# Substitutions in a minibinder against a DUF2787 protein

The target is a DUF2787 domain-containing protein.

Target sequence: MKLVFDTERLLLPISTSLQDALNRVISESGKWTPMIQSAVFNFRDSSYSSENGGWHPVEIRLVRLYDQWIFDYITDFAYCGGPYPELIKEVDFNFSSGTASFSYVPELPITSSEVMEFYSMWESNFLSYVEMGVFDEIKVTVD

Starting binder: SRKEKLKKFLRSVFRFFTPTAGRKEMEEFDKKLDISEEELFEIAAKYFKEIFGLSEEDLEEWLEE

The predicted pose of the binder on its target:
């Protein structure tokens, strides 16, 4: 069994490669059941720190709508500078609010052509990092 | 400030294109940002357009928030 996505509700050009990657991750996690209503995917490089750099964590939330799945958000985090660095949302594609943001740039409508182009570049990079195996910790949380 | 907003934007651009950058690399990049606000604006406007397709007017509007 696998996640069946509602392609009619996609607000961004989300590739089938991303959908396939998420299905592989949840399948290998053993967390998929026919009763789950949401899934959160966390991709992490355990060596990532503000001091040494590394691959930025990514969080993706999916929610179930009837028998199909939709994206809730896709978020990329980075350490901010300063003496007490914190992980902050650096890139956020929020499907439920209909907005996207990049660092301190004001939120843009997620449906704008600019956001769609930026998303495609972000997704391509992310999928390349997943294929390279840079994320040594991948966790799935279901409800 | 406008100058700090411009620097924060350029740091985010650098992190996006150099995902493995740590403290040393960020500090070296920060040194390159020790320039005038007008120079920062010109560089930021270039990336604002190249990455987001947004105009200098859009950048000005954002800086005034």
């Amino acid at each position: 069994m696998k996640l069946v996505f509602d392609t009619e509700r996609l607000l961004l050009p989300i590739s089938t490669s991303l959908q396939d990657a998420l299905n592989r991750v949840i399948s290998e996690s053993g967390k998929w059941t026919p009763m789950i209503q949401s899934a959160v995917f966390n991709f992490r490089d355990s060596s990532y720190s503000s001091e040494n750099g590394g691959w930025h964590p990514v969080e993706i939330r999916l929610v179930r709508l009837y028998d199909q799945w939709i994206f809730d958000y896709i978020t990329d985090f980075a350490y901010c500078g300063g003496p007490y660095p914190e992980l902050i949302k650096e890139v956020d594609f929020n499907f439920s609010s209909g907005t996207a943001s990049f660092s301190y740039v004001p939120e843009l409508p997620i449906t704008s052509s600019e956001v769609m182009e930026f998303y495609s570049m972000w997704e391509s990079n992310f999928l390349s990092y997943v294929e390279m195996g840079v994320f040594d910790e991948i966790k799935v949380t279901v409800d | 400030s406008r100058k700090e907003k411009l620097k924060k934007f350029l740091r985010s651009v650098f992190r996006f294109f150099t995902p493995t950058a740590g403290r040393k690399e960020m500090e070296e990049f920060d040194k390159k940002l020790d320039i005038s606000e007008e120079e920062l604006f010109e560089i930021a406007a270039k990336y604002f357009k190249e990455i987001f397709g947004l105009s200098e007017e859009d950048l000005e509007e954002w800086l005034e928030e």

All structures and effects on binding described here are computed predictions, not laboratory measurements.

## Design 1

What does Ala21Tyr do in a binder loop, where alanine only grazes the target's Gly53?

It is predicted to be damaging relative to the starting binder. No reliable binding arrangement emerges, perhaps because this spot has no room for an aromatic ring.

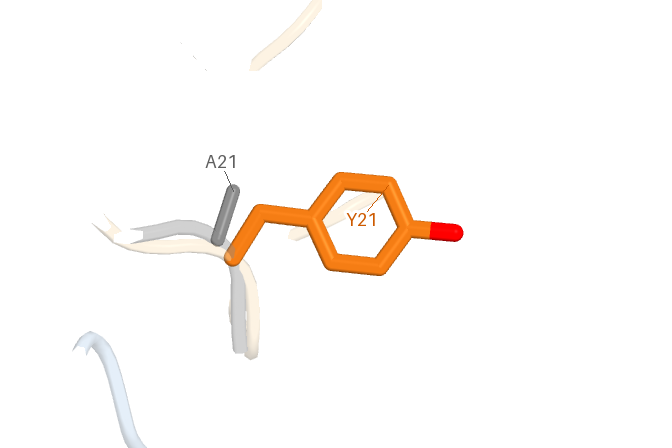
Ala21Tyr, with the old side chain gray and the new one orange; target residues, blue in close-ups, are too distant to appear here. These views use one predicted model apiece and draw its polar contacts as dashes; some don't hold up in repeat predictions, and the text doesn't count them.

## Design 2

How does Ser12Gln/Arg15Glu/Pro19Leu/Ala21Met fare? In the binder's first helix, Ser12 contacts target Phe102 and Ser103, and Arg15 forms a salt bridge with target Glu90. In the loop, Pro19 meets target Trp55 and His56, and Ala21 grazes target Gly53.

This design is expected to be a much weaker binder than the start, and its placement is uncertain. Glutamate may be repelled by target Glu90, though any of the substitutions could contribute.

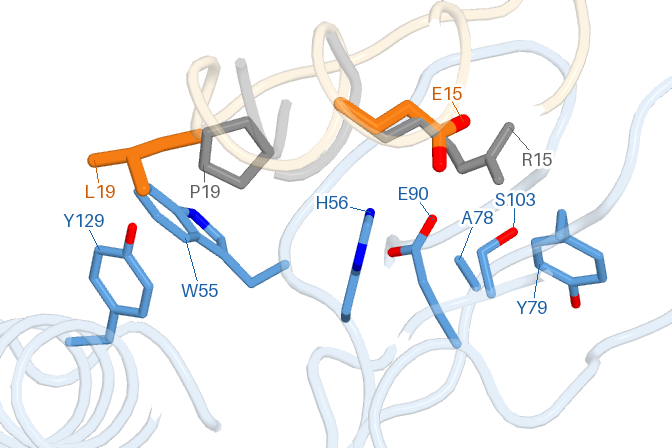
Pro19Leu and Arg15Glu overlaid on the earlier pose, near target Trp55, His56 and Glu90.

## Design 3

What comes of Lys8Trp, where the first helix's lysine rests against target Tyr104?

The substitution is predicted to be tolerated, ranking about level with the start, and is not kept. Tryptophan retains that contact, reaches target Cys80 and Ile88, and hydrogen bonds to target Ser103. The extra contacts bring no evident benefit.

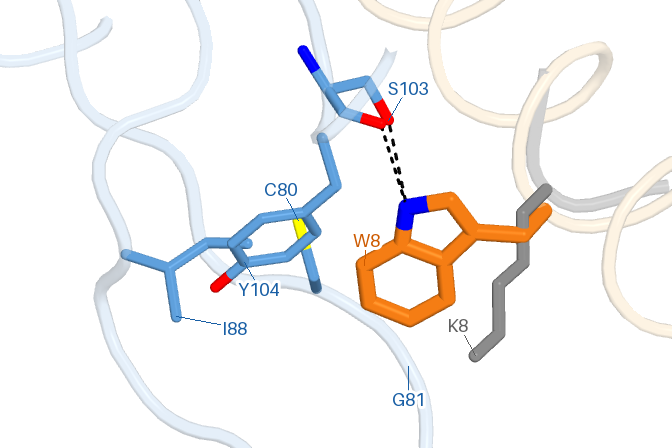
Lys8Trp with target Cys80, Ile88, Ser103 and Tyr104.

## Design 4

What about Pro19Gln/Gly53Lys? Binder Pro19 lies against target Trp55 and hydrogen bonds through its backbone to target His56, while binder Gly53, in another loop, skims target Glu114.

The pair is predicted to be harmless but no improvement, so the start remains the best design so far. Glutamine keeps both of proline's partners, and lysine meets target Glu114 and Glu117. Binder Arg15 loses its salt bridge, possibly offsetting these gains.

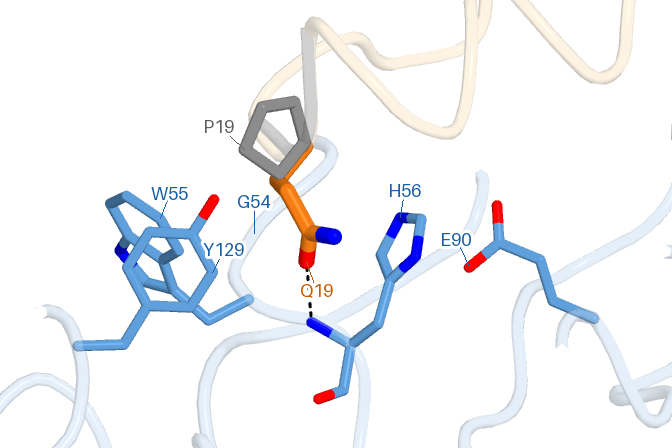
Pro19Gln with target Gly54, Trp55 and His56.

## Design 5

What happens with Phe48Tyr, in the binder's third helix, where phenylalanine leans on target Val105?

It is predicted to be advantageous and becomes the best design so far. Tyrosine keeps that contact, adds target Pro106 and hydrogen bonds to the backbone of target Tyr104. The hydroxyl probably anchors the ring without sacrificing its hydrophobic packing.

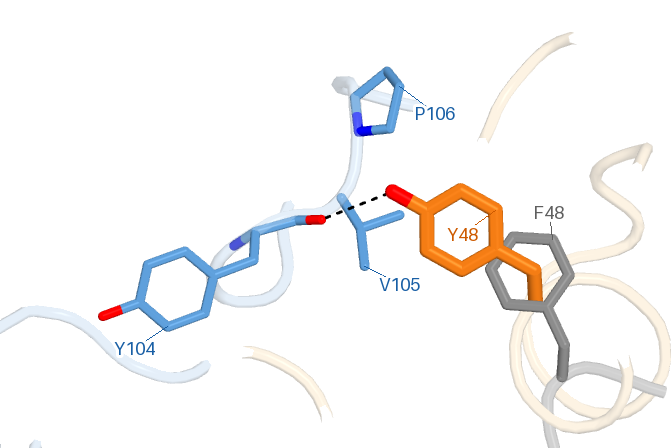
Phe48Tyr with target Tyr104, Val105 and Pro106.

## Design 6

How does Thr18Gly/Ile51Leu compare? The binder's loop residue Thr18 has no lasting target contact, while Ile51 in the third helix touches target Phe118.

The result is expected to be a stronger binder, and both substitutions are carried forward. The backbone of Gly18 hydrogen bonds to target His56, whereas Leu51 only brushes target Glu114. Binder Ser12, Arg15 and Phe16 also gain contacts with target Glu90. Glycine's flexibility may help the loop settle, but neither substitution is tested alone.

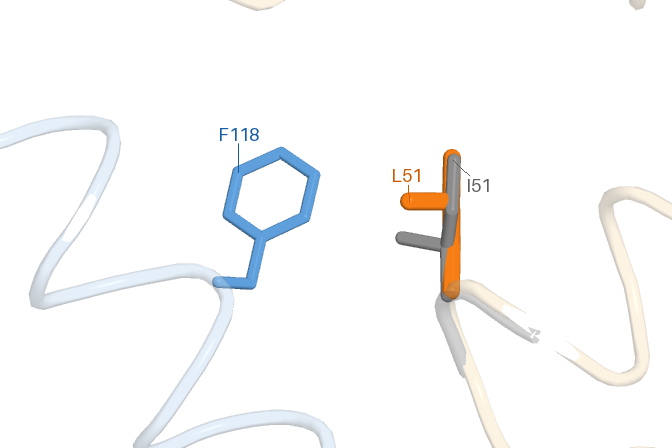
Ile51Leu with target Phe118.

## Design 7

What follows from Phe52Ile/Leu54Glu? Binder Phe52, in the third helix, sits among target Phe102, Val105, Leu108 and Phe118, and Leu54 in the following loop covers target Pro106 and Leu108.

The pair is predicted to be very harmful against the best design so far. The binder shifts, isoleucine reaches only target Pro106 and Leu108, and glutamate finds no stable partner. A smaller side chain and a charged one probably cover this hydrophobic patch poorly.

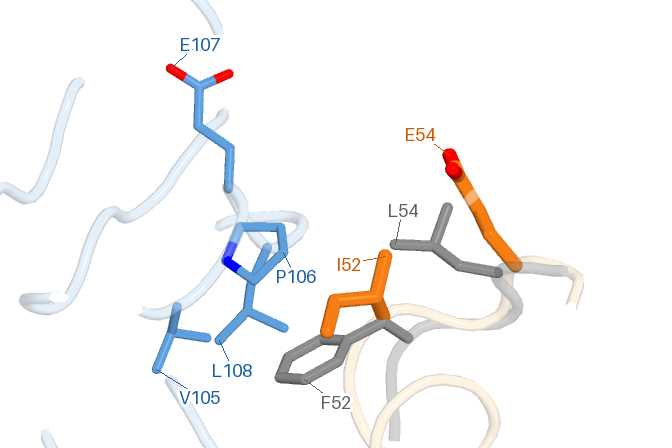
Phe52Ile/Leu54Glu, with the old binder overlaid on the new pose, near target Val105, Pro106 and Leu108.

## Design 8

What does Lys8Arg/Phe16Leu/Thr20Tyr/Tyr48Ala do? Binder Lys8 and Tyr48 both contact target Tyr104. In the loop, Phe16 meets target Glu90, Val91, Phe102 and Phe118, and Thr20 hydrogen bonds to target Gly54 and His56.

A much weaker binder is expected, with no dependable fit to the target. Alanine cannot make tyrosine's side-chain hydrogen bond, and a ring at position 20 may crowd the loop, but the effects cannot be separated.

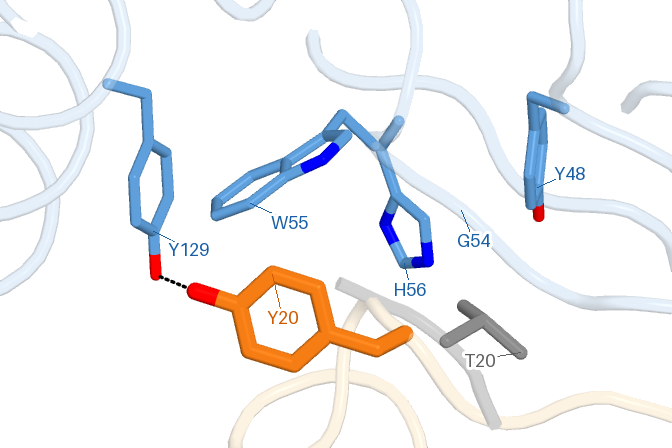
Thr20Tyr with the target's Tyr48, Gly54, Trp55 and His56.

## Design 9

What about Phe9Val/Arg15Tyr in the first helix, where Phe9 touches target Tyr104 and Val105 and Arg15 pairs with target Glu90?

Together they are predicted to be severely damaging, and the binding geometry is unresolved. Losing hydrophobic bulk and a complementary charge at once is a plausible cause.

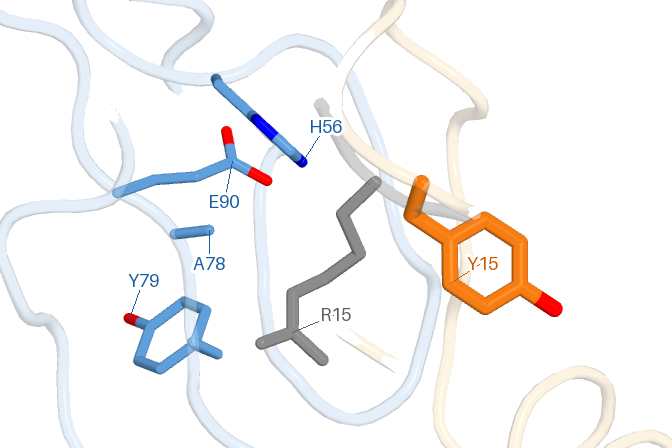
Arg15Tyr with target His56, Ala78, Tyr79 and Glu90.

## Design 10

How does Lys8Glu/Trp62Met fare, given that these residues of the first and fourth helices both touch target Tyr104?

The pair is predicted to be tolerated, about level with the best design so far, and is not adopted. Both new side chains still touch target Tyr104, suggesting that this contact needs neither a positive charge at position 8 nor a ring at 62.

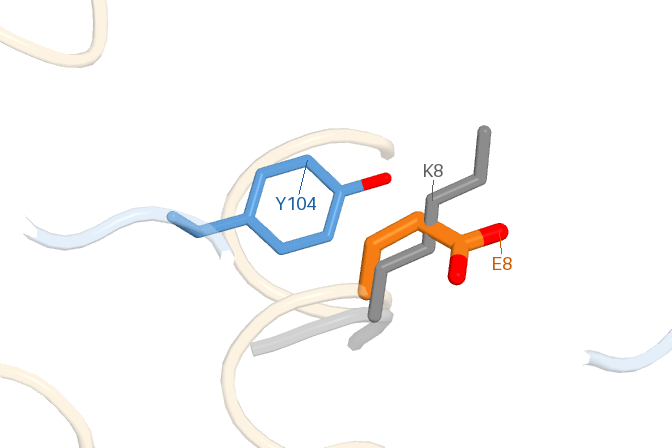
Lys8Glu with target Tyr104.

## Design 11

What comes of Ala21Leu/Leu54Glu, where binder Ala21 skims target Gly53 and binder Leu54 lies on target Pro106 and Leu108?

The combination is predicted to be very harmful, and the binder cannot be placed reliably. Added bulk in one loop and a charge facing hydrophobic residues in the other may both count against it.

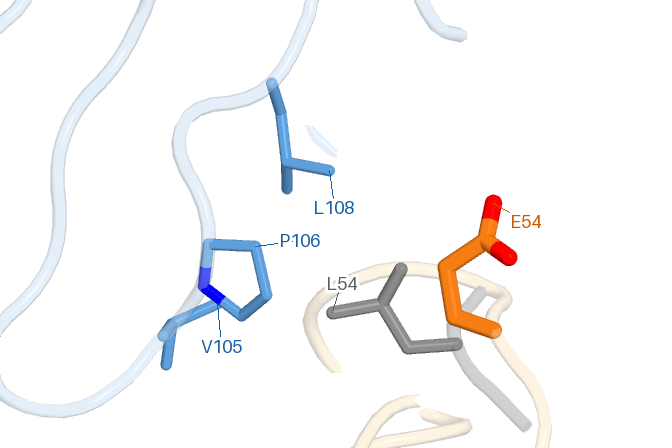
Leu54Glu overlaid on the earlier pose, near target Val105, Pro106 and Leu108.

## Design 12

What happens with Ser12Tyr/Phe52Trp? Binder Ser12 hydrogen bonds to target Glu90 and touches target Tyr104, while binder Phe52 occupies the hydrophobic patch around target Phe102.

This design is expected to be a far weaker binder. Yet tryptophan keeps phenylalanine's partners, and tyrosine hydrogen bonds to the backbones of target Glu90 and Ser103. Binder Lys8, Phe9 and Phe16 all lose contacts, so the larger rings may hold their neighbours away from the target.

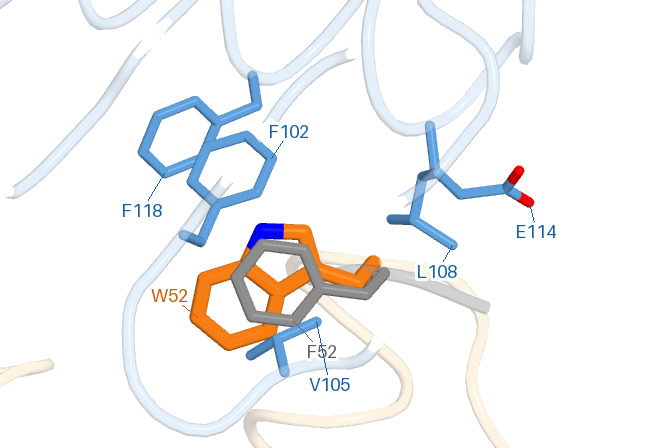
Phe52Trp with target Phe102, Val105, Leu108 and Phe118.

## Design 13

How does Phe9Asn/Arg15Ile/Phe16Trp/Tyr48Asn compare? Binder Phe9 and Tyr48 contact target Tyr104 and Val105, Arg15 pairs with target Glu90, and Phe16 reaches target Phe102 and Phe118.

The set is predicted to be highly damaging and yields no trustworthy complex. Exchanging two aromatic residues for small polar ones probably weakens packing, although the lost charge and bulkier tryptophan could also matter.

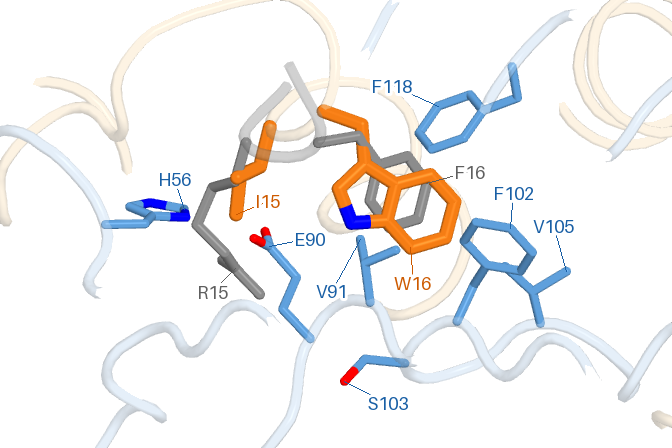
Phe16Trp and Arg15Ile with target His56, Glu90, Phe102 and Phe118.

## Design 14

What does Gly22Lys do, where the binder's loop glycine lightly brushes the target loop from Ser50 to Gly53?

This single substitution is predicted to be very harmful. Lysine finds no lasting partner, and binder Gly18 and Thr20 lose their hydrogen bonds to target His56, with Thr20 also losing its bond to target Gly54. Glycine probably permits a backbone shape or close approach that those bonds depend on.

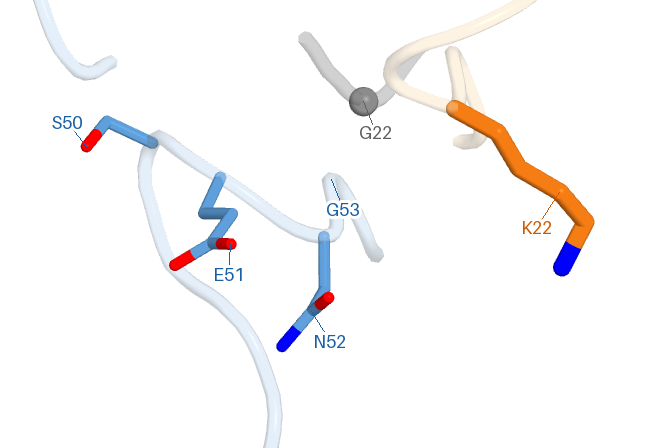
Gly22Lys with target Ser50, Glu51, Asn52 and Gly53.

## Design 15

What follows from Phe16Asn/Ala21Leu/Arg23Leu/Phe52Tyr? Binder Phe16 and Phe52 share target Phe102 and Phe118, Ala21 grazes target Gly53, and Arg23 in the second helix forms a salt bridge with target Glu51.

A far weaker binder is expected, and its position is uncertain. Polar groups at positions 16 and 52 may suit the hydrophobic patch poorly, though the two leucines could share the blame.

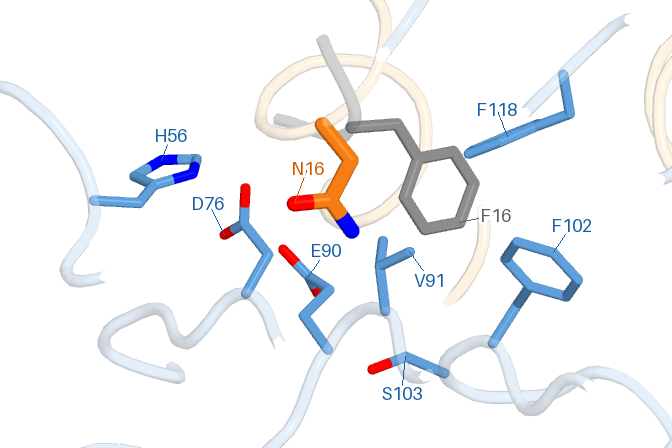
Phe16Asn overlaid on the earlier pose, near target Glu90, Val91, Phe102 and Phe118.

## Design 16

What about Phe9Tyr/Ser12Lys? Both binder residues touch target Tyr104, with Phe9 also meeting target Val105 and Ser12 hydrogen bonding to target Glu90.

The pair is predicted to be severely damaging, leaving no credible contacts to interpret. Lysine could in principle pair with the glutamate, but this face of the helix may lack room for it or for the added hydroxyl.

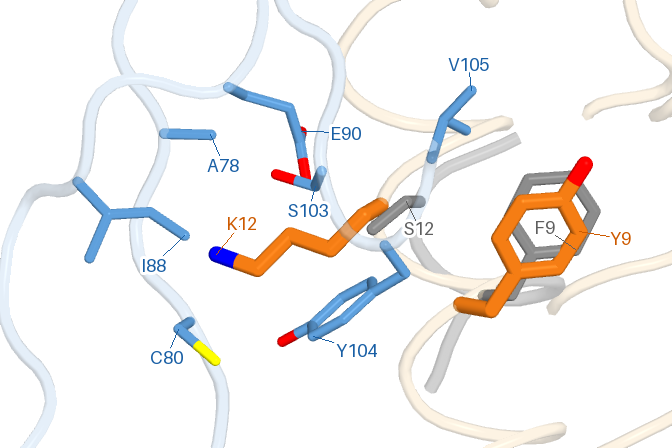
Phe9Tyr/Ser12Lys overlaid on the earlier pose, near target Glu90, Tyr104 and Val105.

## Design 17

How does Arg15Val/Leu51Ala fare, where binder Arg15 pairs with target Glu90 and binder Leu51 hardly reaches target Glu114?

It is expected to be a much weaker binder, without a well-defined placement. The lost arginine is the likelier cause, although leucine may also support the binder's own fold.

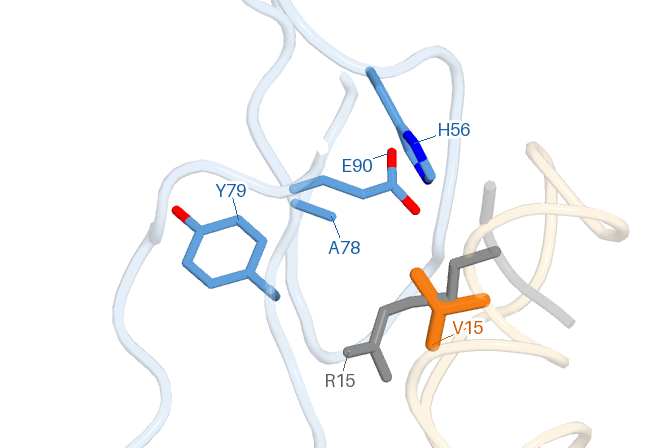
Arg15Val with target His56, Ala78, Tyr79 and Glu90.

## Design 18

What comes of Phe17Ile/Ala21Asn? The binder's loop residue Phe17 nestles against target Phe118, Met121 and Trp122, and its backbone hydrogen bonds to target Asn125 and Tyr129. Binder Ala21 skims target Gly53.

These substitutions are predicted to be very harmful. Asparagine still skims that glycine, but isoleucine makes no persistent contact, and binder Gly18 and Thr20 lose backbone hydrogen bonds. A shorter, branched side chain probably cannot reach where the ring does, though asparagine may also disturb the loop.

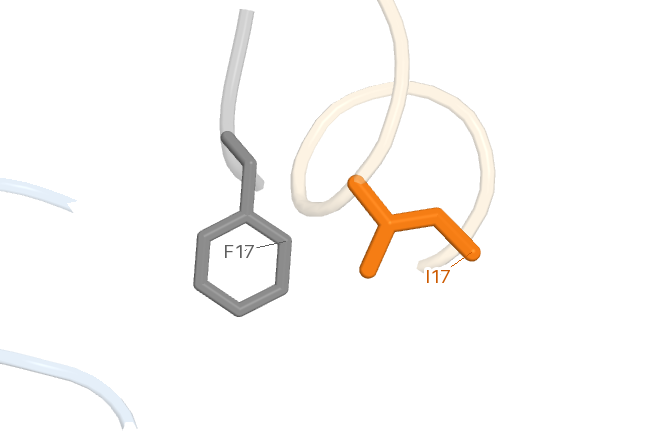
Phe17Ile, with the old binder overlaid on the new pose and no target residue near enough to draw.

## Design 19

What happens with Ser12Ala/Phe16Met/Pro19Val/Arg23Lys? Binder Ser12 hydrogen bonds to target Glu90, and Phe16 contacts target Glu90, Val91, Phe102 and Phe118. Binder Pro19 lies on target Trp55 and Tyr129, and Arg23 pairs with target Glu51.

The set is predicted to be helpful and is kept. Alanine touches target Tyr104, methionine trades target Val91 for Ser103, valine meets target Gly54 and Trp55, and lysine only grazes target Glu51. Binder Gly18 now bonds backbone to backbone with target His56. A better-seated loop may outweigh the lost polar contacts, but no single substitution can be credited.

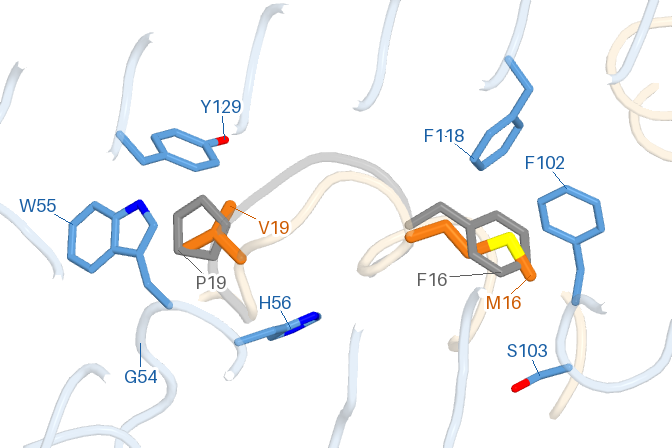
Phe16Met and Pro19Val with target Gly54, Trp55, Phe102 and Phe118.

## What does this target want from a binder?

Design 19 is the best overall and is expected to be a far stronger binder than the start, with a confidently modelled interface. It carries Ser12Ala/Phe16Met/Thr18Gly/Pro19Val/Arg23Lys/Phe48Tyr/Ile51Leu.

Final binder: SRKEKLKKFLRAVFRMFGVTAGKKEMEEFDKKLDISEEELFEIAAKYYKELFGLSEEDLEEWLEE

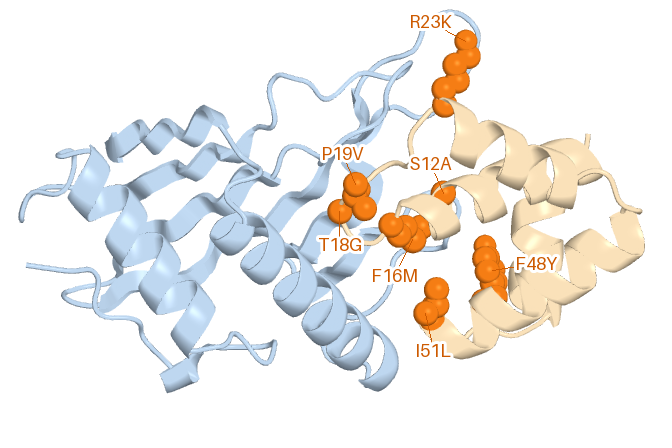
The final complex, with the target pale blue, the binder pale orange and side chains that differ from the start as orange spheres.

The predictions favor hydrophobic cover for the target's Phe102, Val105, Leu108, Phe118 and their neighbours. The binder supplies it with phenylalanine at 9, 17 and 52, methionine or phenylalanine at 16, and leucine at 54. Tyrosine at binder position 48, the only gain traced to one substitution, adds a hydrogen bond to the target's backbone.

They also favor a binder loop that closely follows target Gly54 to His56, with glycine at 18 and 22, threonine at 20 and alanine at 21. In the first helix, they prefer a small residue at 12 and arginine at 15, facing target Glu90, though neither position is varied alone. Binder positions 8 and 62 appear permissive.

The predictions argue against bulk at binder positions 12, 21 and 22, and against polar or charged replacements in the hydrophobic contacts. Much of that evidence comes from combined substitutions, but Ala21Tyr and Gly22Lys each show that a residue with little target contact can still matter to predicted binding.